Reshaping a nanobody's interface with thioredoxin

The target is thioredoxin from Salibacterium salarium: MNEIDSDGFKNQSQGSTAVVFFYTPLCGTCKLAQQMMEHVEKIYDGFLFYKANINQVPDVAKKEKIESVPCLKLYKNGQVMETIYAFHSIPSLLKKLHPSLKQFIKTNK

The starting binder is a nanobody of 123 residues: QVQLVESGGGLVQAGGSLRLSCAASGRTFSIKVMGWFRQAPGKERESVAAISWRGGTAHYADSVKGRFTISRDNSKNTVYLQMNSLKPEDTAVYYCAAGTRYNDGGGAIFEYWGQGTQVTVSS

A model of the two together, with the target as the first chain:
């Protein structure tokens, strides 16, 4: 996942589809969730996920009403489609993300 | 709504010790976490340590673990950073921060920031 700042967030969240993972460096549960999201990203290998350190983007944290980290937001056409705080399993994440991301799976033949 | 005032910065020789203090005032009843950040010239501000306000659980950056200790005095709405075995690379402006969003996994969102106090470690 690529790190973004406030300007990168504005550009990506206003585009067609974006996935942004919010975290902090001292957060152990964020490290576990990031590992899960890195595996999820590989399933959609035609599509890049982003990450943001929430304490480097406080304007985004306030505007997006982020209550806790780790937090994942899925944007489509400038609208929030999913806000995820619970990172229980890769299958549960895929159930929420796949309807918006299925077009990014490469067809291996 | 919350004001943070740092104190205790200064010049110290390598291997020395320094104790930073940060007093919170205003609407402090909602504070759930306090912490310390630092910014060296030409670098991004980085997290140093954080402490939960009720449970006292502390988290540290790997670069300071074992040398720095964060502590709190809730009766004074004050957080401390005891810095031991200081190195020249610890030279930075140190910022106190406070937040109303914290979880047991160490996820802290900081909404209030102090003005910073300079720490300079000479070789």
């Amino acid at each position: 996942m690529n790190e973004i700042d406030s300007d990168g967030f504005k550009n990506q969240s206003q585009g067609s589809t974006a996935v942004v993972f919010f975290y902090t460096p001292l957060c152990g549960t964020c490290k576990l969730a990031q590992q899960m999201m890195e595996h999820v990203e590989k399933i959609y290998d035609g599509f890049l996920f982003y990450k943001a350190n929430i304490n480097q983007v406080p304007d985004v944290a306030k505007k997006e009403k982020i209550e806790s980290v780790p937090c994942l937001k899925l944007y489509k056409n400038g609208q929030v489609m999913e806000t995820i705080y619970a990172f229980h399993s890769i299958p549960s994440l895929l159930k929420k993300l796949h309807p918006s991301l299925k077009q990014f799976i490469k067809t291996n033949k | 709504q919350v004001q943070l005032v740092e104190s205790g910065g200064g010049l110290v020789q390598a291997g020395g010790s320094l104790r930073l203090s940060c007093a919170a005032s205003g609407r402090t009843f909602s504070i759930k976490v306090m912490g310390w950040f630092r910014q060296a010239p030409g670098k991004e501000r980085e997290s140093v340590a954080a402490i939960s306000w009720r449970g006292g659980t502390a988290h540290y950056a790997d670069s300071v673990k074992g040398r720095f200790t964060i502590s709190r005095d809730n009766s004074k709405n004050t957080v401390y950073l005891q810095m031991n075995s200081l190195k020249p690379e610890d030279t930075a402006v140190y910022y106190c921060a406070a937040g109303t969003r914290y979880n047991d996994g160490g996820g802290a969102i900081f909404e209030y920031w102090g003005q910073g106090t300079q720490v300079t470690v000479s070789s």

Residues are numbered sequentially along each chain, not by an antibody scheme. Nothing here has been measured: every structure and outcome is a computed prediction.

The site on the target comprises the stretch from Thr24 to Thr29, the helical residues Ile54 to Gln56, and a loop from Ile66 to Pro70. The binder meets it mostly through its third hypervariable loop, CDR3, helped by His59 in CDR2 and framework residue Ser47, which both rest against target Leu26. Also in the framework, Phe37 touches target Asn55, and Arg45 makes a backbone hydrogen bond with target Gln56.

All substitutions are in the binder, and in CDR3 unless stated otherwise. Each round is built on and compared with the template, the best design so far.

Round 1 combines Gly105Ala and Glu111Asp, and predicted binding is much weaker. In the template, Gly105 forms a backbone-to-backbone hydrogen bond with target Gly28, while Glu111 has no lasting contact. The variant has no reliable pose, so its contacts cannot explain why such small changes cost so much. The starting design remains the template.

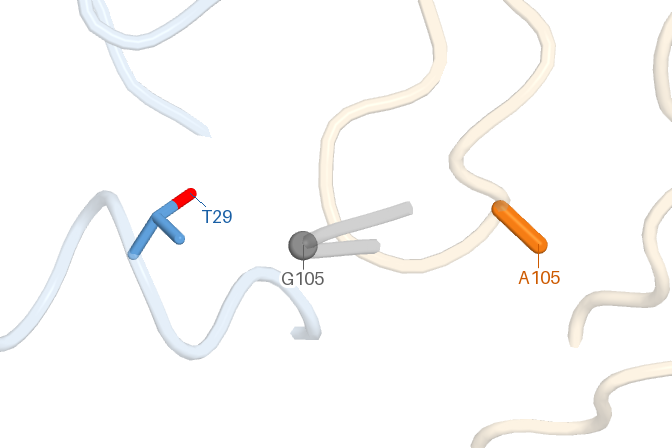
Gly105Ala beside target Thr29, overlaid on the template's pose, with the old side chain gray, the new one orange and target residues blue, as in all close-ups. Each close-up shows one of several predicted models, with close polar atoms joined by dashes; the description keeps to bonds found in a majority of the models.

Round 2 makes Arg101His and Phe110Thr. Computed binding goes down sharply, and no pose can be trusted. Arg101 lies against target Glu67 and forms a salt bridge with it, which the shorter, mostly neutral histidine is unlikely to keep. Phe110 covers target Asn55 and bonds to it through the backbone, and threonine offers far less surface. Either change could be responsible.

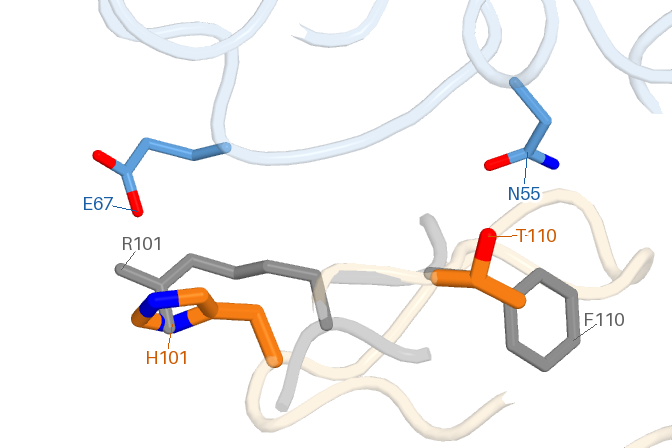
Arg101His and Phe110Thr with target Asn55 and Glu67, overlaid on the template's pose.

Gly105Arg and Gly106Tyr, in round 3, give far weaker predicted binding and no dependable placement. Gly105 holds the bond to target Gly28, and Gly106 grazes target Thr24, Leu26 and Cys27. Glycine lets a backbone turn tightly and approach a surface closely, so two bulky replacements may spoil that fit.

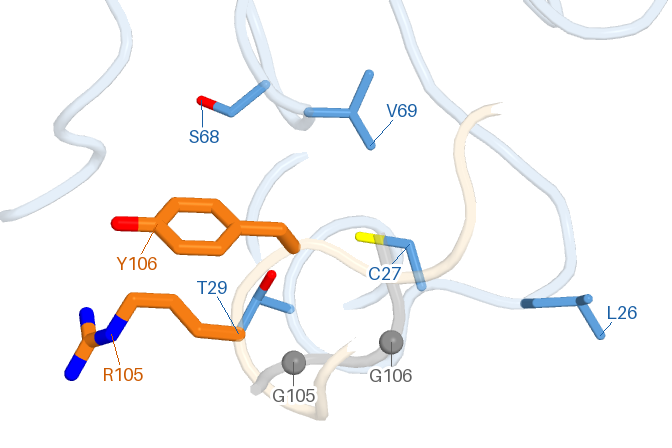
Gly105Arg and Gly106Tyr with target Leu26, Cys27, Thr29, Ser68 and Val69.

With Asn103Tyr and Gly107Leu in round 4, computed binding falls a long way, leaving the pose uncertain. Asn103 hydrogen-bonds to target Ser68 and the backbone of Val69, at a spacing that tyrosine probably cannot reproduce. Gly107 only brushes target Thr24, Cys27 and Val69, but light contact need not mean there is room for leucine.

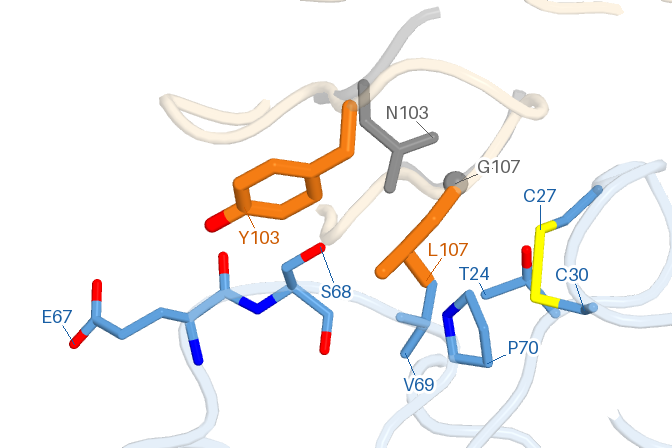
Asn103Tyr and Gly107Leu near target Thr24, Cys27, Cys30 and Glu67 to Pro70, overlaid on the template's pose.

Round 5 pairs Asn103Pro with Ala108Gly. Predicted binding is much weaker, without a credible pose. Proline has no side-chain amide to offer target Ser68 and Val69, and it restricts the backbone. Ala108 bonds to target Asn55 through its main chain; glycine could do the same, but may loosen the loop.

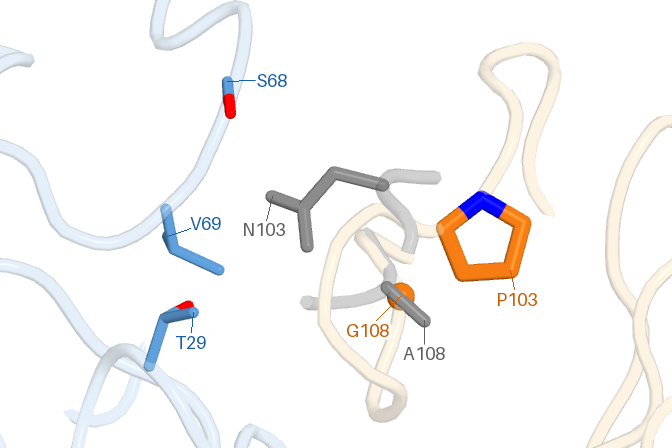
Asn103Pro and Ala108Gly with target Thr29, Ser68 and Val69.

In round 6, Gly107Asn and Phe110Leu send computed binding steeply down, and the binder finds no settled position. Asparagine adds a polar group where glycine skims target Thr24, Cys27 and Val69. Leucine keeps position 110 hydrophobic but lacks the flat ring that lies on target Asn55, so shape may matter at either position.

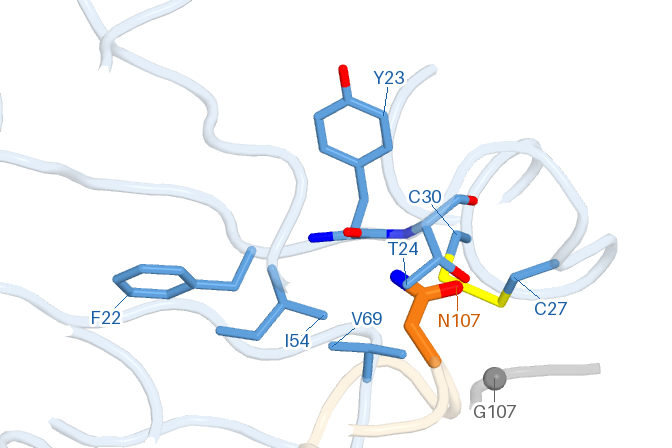
Gly107Asn near target Phe22, Tyr23, Thr24, Cys27, Cys30, Ile54 and Val69, overlaid on the template's pose.

Round 7 brings Arg101Trp and Gly107Ser, for which predicted binding is far weaker and the pose unresolved. Tryptophan is large but has no charge to pair with target Glu67. Serine is a modest addition at 107, though even that could disturb a turn that relies on glycine.

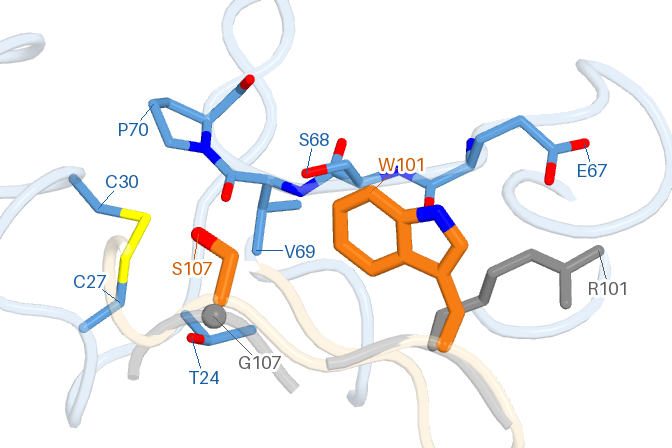
Arg101Trp and Gly107Ser near target Thr24, Cys27, Cys30 and Glu67 to Pro70, overlaid on the template's pose.

Arg101Gly and Gly105Arg make up round 8. Computed binding drops heavily, again with no trustworthy pose. The loop's net charge is unchanged, but the arginine has left target Glu67 for the close backbone contact at Gly28. Where a charge sits probably matters more than the total.

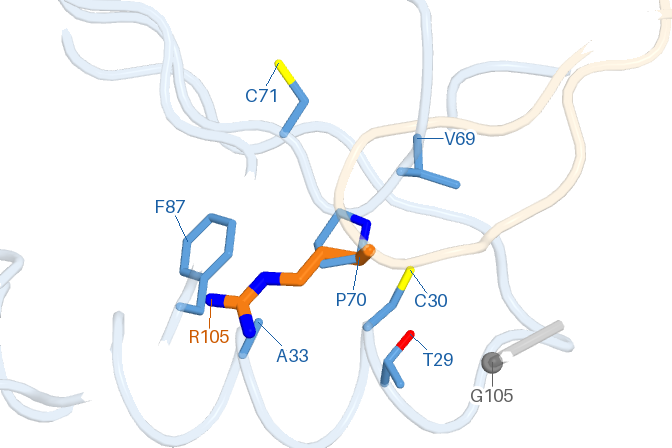
Gly105Arg near target Thr29, Cys30, Ala33, Val69, Pro70, Cys71 and Phe87, overlaid on the template's pose.

Round 9 introduces Gly106Arg and Phe110Tyr, and predicted binding is much weaker, with no clear docking position. Tyrosine preserves the ring that meets target Asn55 and adds only a hydroxyl. Arginine is the more drastic change, in a spot close to target Thr24, Leu26 and Cys27, but the pair cannot show which does the damage.

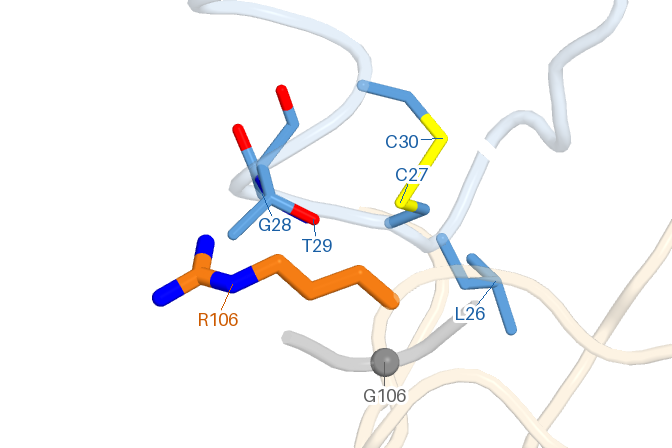
Gly106Arg near target Leu26 to Cys30, overlaid on the template's pose.

For Ala108Tyr and Phe110Asn, in round 10, computed binding goes far down and the pose is unreliable. Both original residues make backbone hydrogen bonds to target Asn55. Enlarging one while removing the other's ring may shift the main chain out of reach.

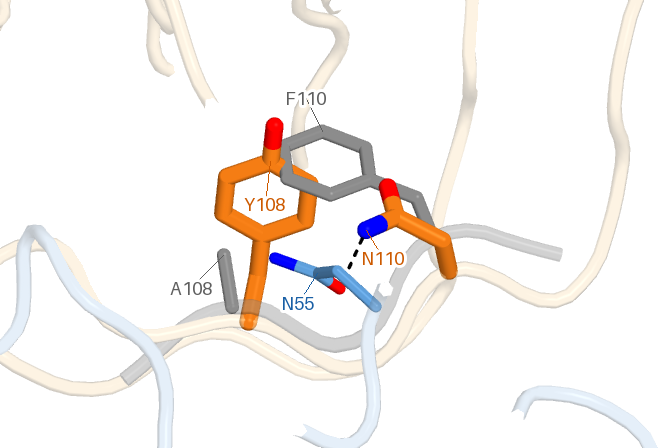
Ala108Tyr and Phe110Asn with target Asn55.

Round 11 tests Asn103Arg and Ala108Gln. Predicted binding is weaker, though by less than in the preceding rounds. Arg103 forms a salt bridge with target Glu67 and leans on Ser68, giving up the asparagine's hydrogen bonds, while Gln108 keeps the backbone bond to Asn55.

The neighbors rearrange too. Binder Gly105 trades its bond to target Gly28 for one to Thr29, Gly107 gains a backbone bond with Val69, and Ile109 exchanges its contact with Ile66 for one with Val69. The new contacts apparently do not repay those lost, and the starting design is still the template.

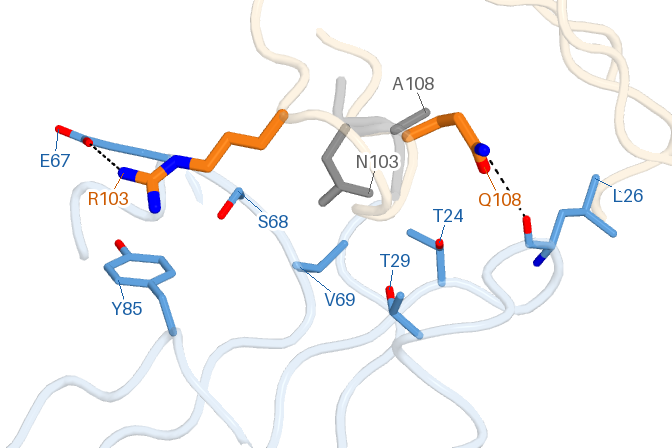
Asn103Arg and Ala108Gln with target Thr24, Leu26, Thr29, Glu67, Ser68, Val69 and Tyr85.

Round 12 combines Asp104Gly and Gly105Ala, and predicted binding is much stronger. Position 104 has no lasting target contact before or after, and Ala105 keeps the backbone bond to target Gly28. The changes appear nearby: binder Asn103 switches its hydrogen bond from target Ser68 to Thr29, and Gly106 gains a backbone bond to Thr24.

A glycine at 104 may let the turn settle more comfortably, and losing the aspartate may ease repulsion from target Glu67. Since Gly105Ala also appears in the unsuccessful round 1, its partner seems to matter, but neither substitution is tested alone. Both are carried forward in the new template.

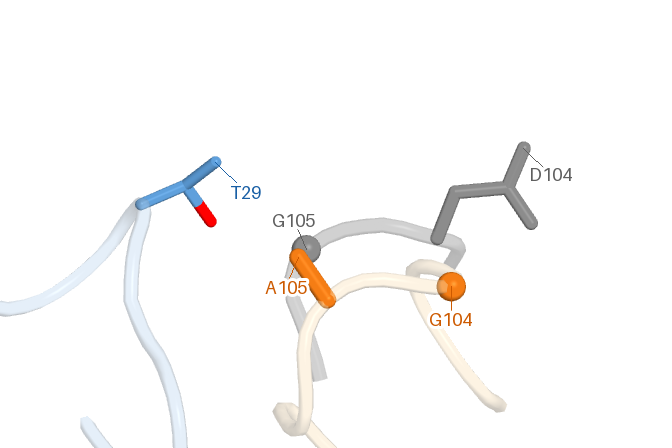
Asp104Gly and Gly105Ala with target Thr29.

Arg101Lys and Glu111Asp, in round 13, leave computed binding essentially unchanged. In this template, Arg101 rests on target Glu67 and hydrogen-bonds to the backbone of Ile66. Lysine keeps the packing and replaces that bond with a salt bridge to Glu67, plausibly an even exchange. Position 111 still has no persistent contact, and neither substitution is kept.

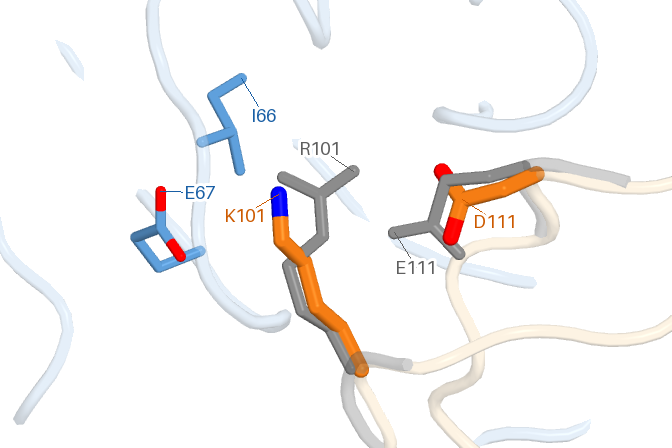
Arg101Lys and Glu111Asp with target Ile66 and Glu67.

Round 14 makes His59Asp, in CDR2, and Ile109Ser. Predicted binding is far weaker, and no convincing pose emerges. His59 lies against target Leu26, and Ile109 against Ile66 and Ser68. A charged aspartate and a small polar serine are both poor partners for hydrophobic side chains, which may explain the loss.

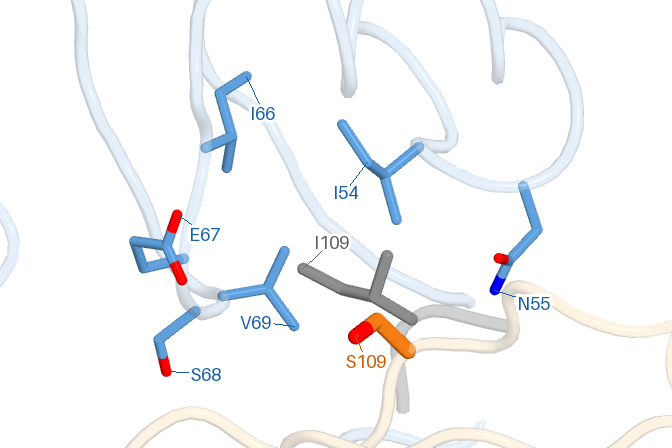
Ile109Ser near target Ile54, Asn55 and Ile66 to Val69, overlaid on the template's pose.

With Gly106Ala and Ile109Gly in round 15, computed binding goes down greatly and the binder's position is in doubt. Glycine at 109 removes the whole side chain that meets target Ile66 and Ser68. The added methyl at 106 might also disturb the backbone bond to target Thr24.

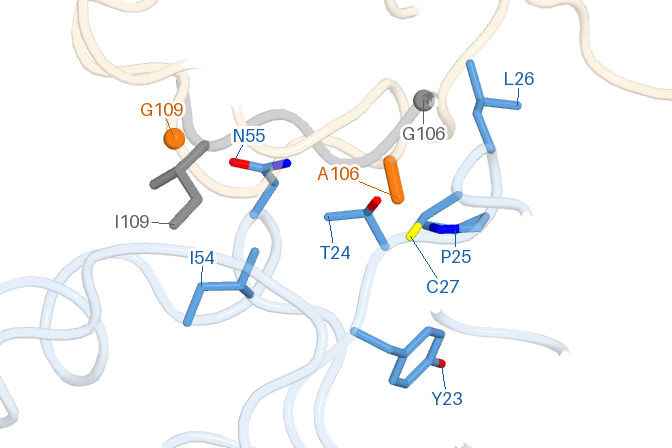
Gly106Ala and Ile109Gly near target Tyr23 to Cys27, Ile54 and Asn55, overlaid on the template's pose.

Round 16 joins Arg101Asn to Phe110Leu, giving much weaker predicted binding and no reliable pose. Asparagine can form hydrogen bonds, but lacks arginine's reach and charge near target Ile66 and Glu67. Leucine again removes the ring from target Asn55, a change shared with the similarly poor round 6.

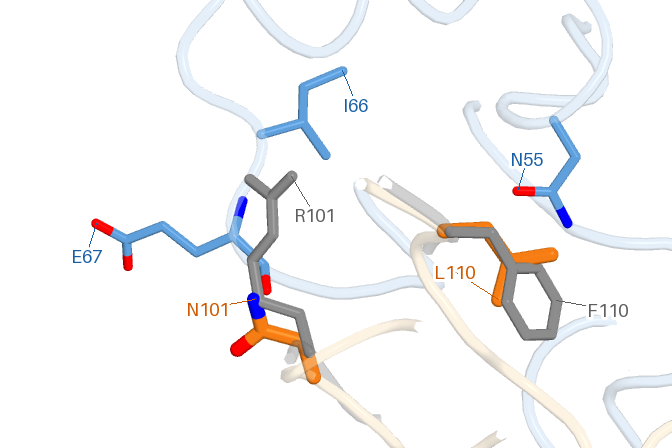
Arg101Asn and Phe110Leu with target Asn55, Ile66 and Glu67.

In round 17, Gly55Asp in the binder's CDR2 accompanies Arg101Lys, and computed binding goes up. Lys101 again exchanges the bond to target Ile66 for a salt bridge with Glu67. Binder position 55 has no stable target contact as either residue. Round 13 has the same lysine without a gain, so the partner substitution seems to make the difference, though the contacts do not show how. This variant becomes the template.

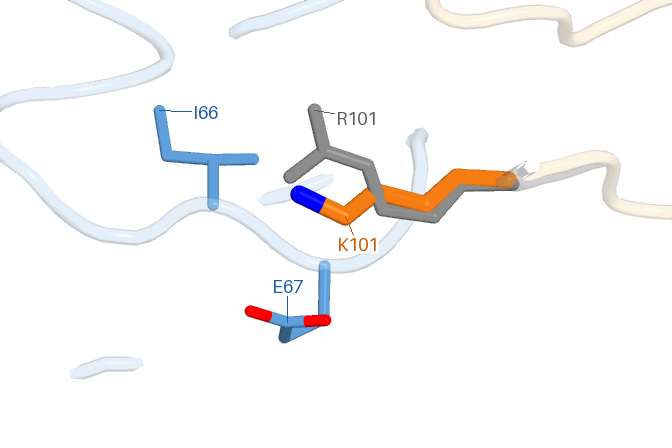
Arg101Lys with target Ile66 and Glu67.

Round 18 makes Gly106Arg and Gly107Ser, and predicted binding is much weaker. Arg106 keeps the backbone bond to target Thr24 and adds packing on Leu26, while Ser107 stays in glancing contact with Thr24, Cys27 and Val69. Binder Glu111 and Trp113 also pick up target Lys62 and Pro58, respectively.

However, binder Asn103 loses its hydrogen bonds to target Thr29 and Val69, and Ser47 loses Leu26. The larger side chains seem to displace the binder from more valuable contacts, and the template stays as it is.

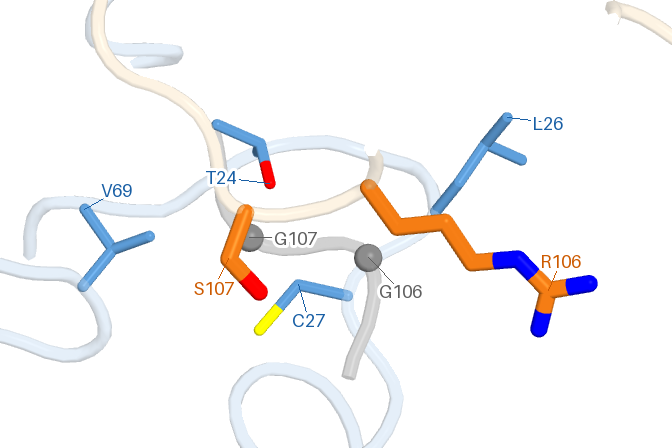
Gly106Arg and Gly107Ser with target Thr24, Leu26, Cys27 and Val69.

The best design overall comes from round 17 and carries Gly55Asp, Arg101Lys, Asp104Gly and Gly105Ala. Its interface is modelled with confidence, and its predicted binding is much stronger than that of the starting design.

Its sequence is: QVQLVESGGGLVQAGGSLRLSCAASGRTFSIKVMGWFRQAPGKERESVAAISWRDGTAHYADSVKGRFTISRDNSKNTVYLQMNSLKPEDTAVYYCAAGTKYNGAGGAIFEYWGQGTQVTVSS

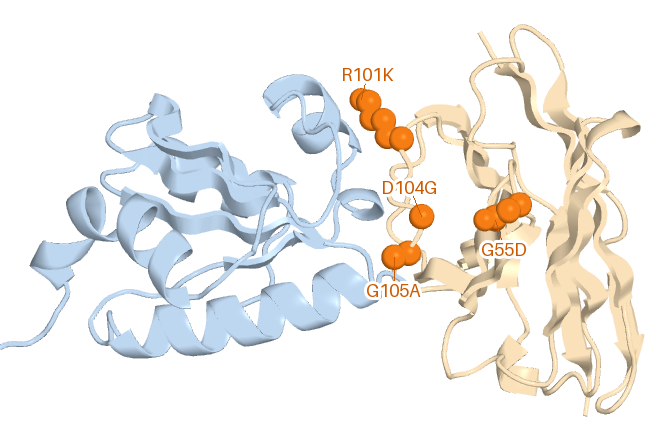
The final complex, with the target pale blue, the binder pale orange and side chains that differ from the start as orange spheres.

Against this target, the predictions favor a compact CDR3 turn that brings its backbone close to the surface. Binder Gly104 followed by Ala105 suits that turn, with Ala105 bonding to target Gly28, Gly106 to Thr24 and Ala108 to Asn55. Around it, they favor a long, positive side chain at binder position 101 for target Glu67, and a small polar amide at 103 for Thr29 and the backbone of Val69.

The favored packing comes from hydrophobic binder Ile109 against target Ile54, Ile66 and Ser68, from the rings of Phe110 and Phe37 on Asn55, and from His59 and Ser47 on Leu26. Binder Arg45 keeps its backbone bond to target Gln56, and Asp55 is part of the best combination without an evident role in contact.

Because substitutions always come in pairs, the warnings describe patterns rather than individual effects. The predictions argue against any side chain at binder positions 106 and 107, bulk at 105 or 108, losing the charge at 101, shrinking Ile109, and replacing Asn103 or Phe110. Above all, they favor preserving the loop's close fit over adding large side chains to reach new contacts.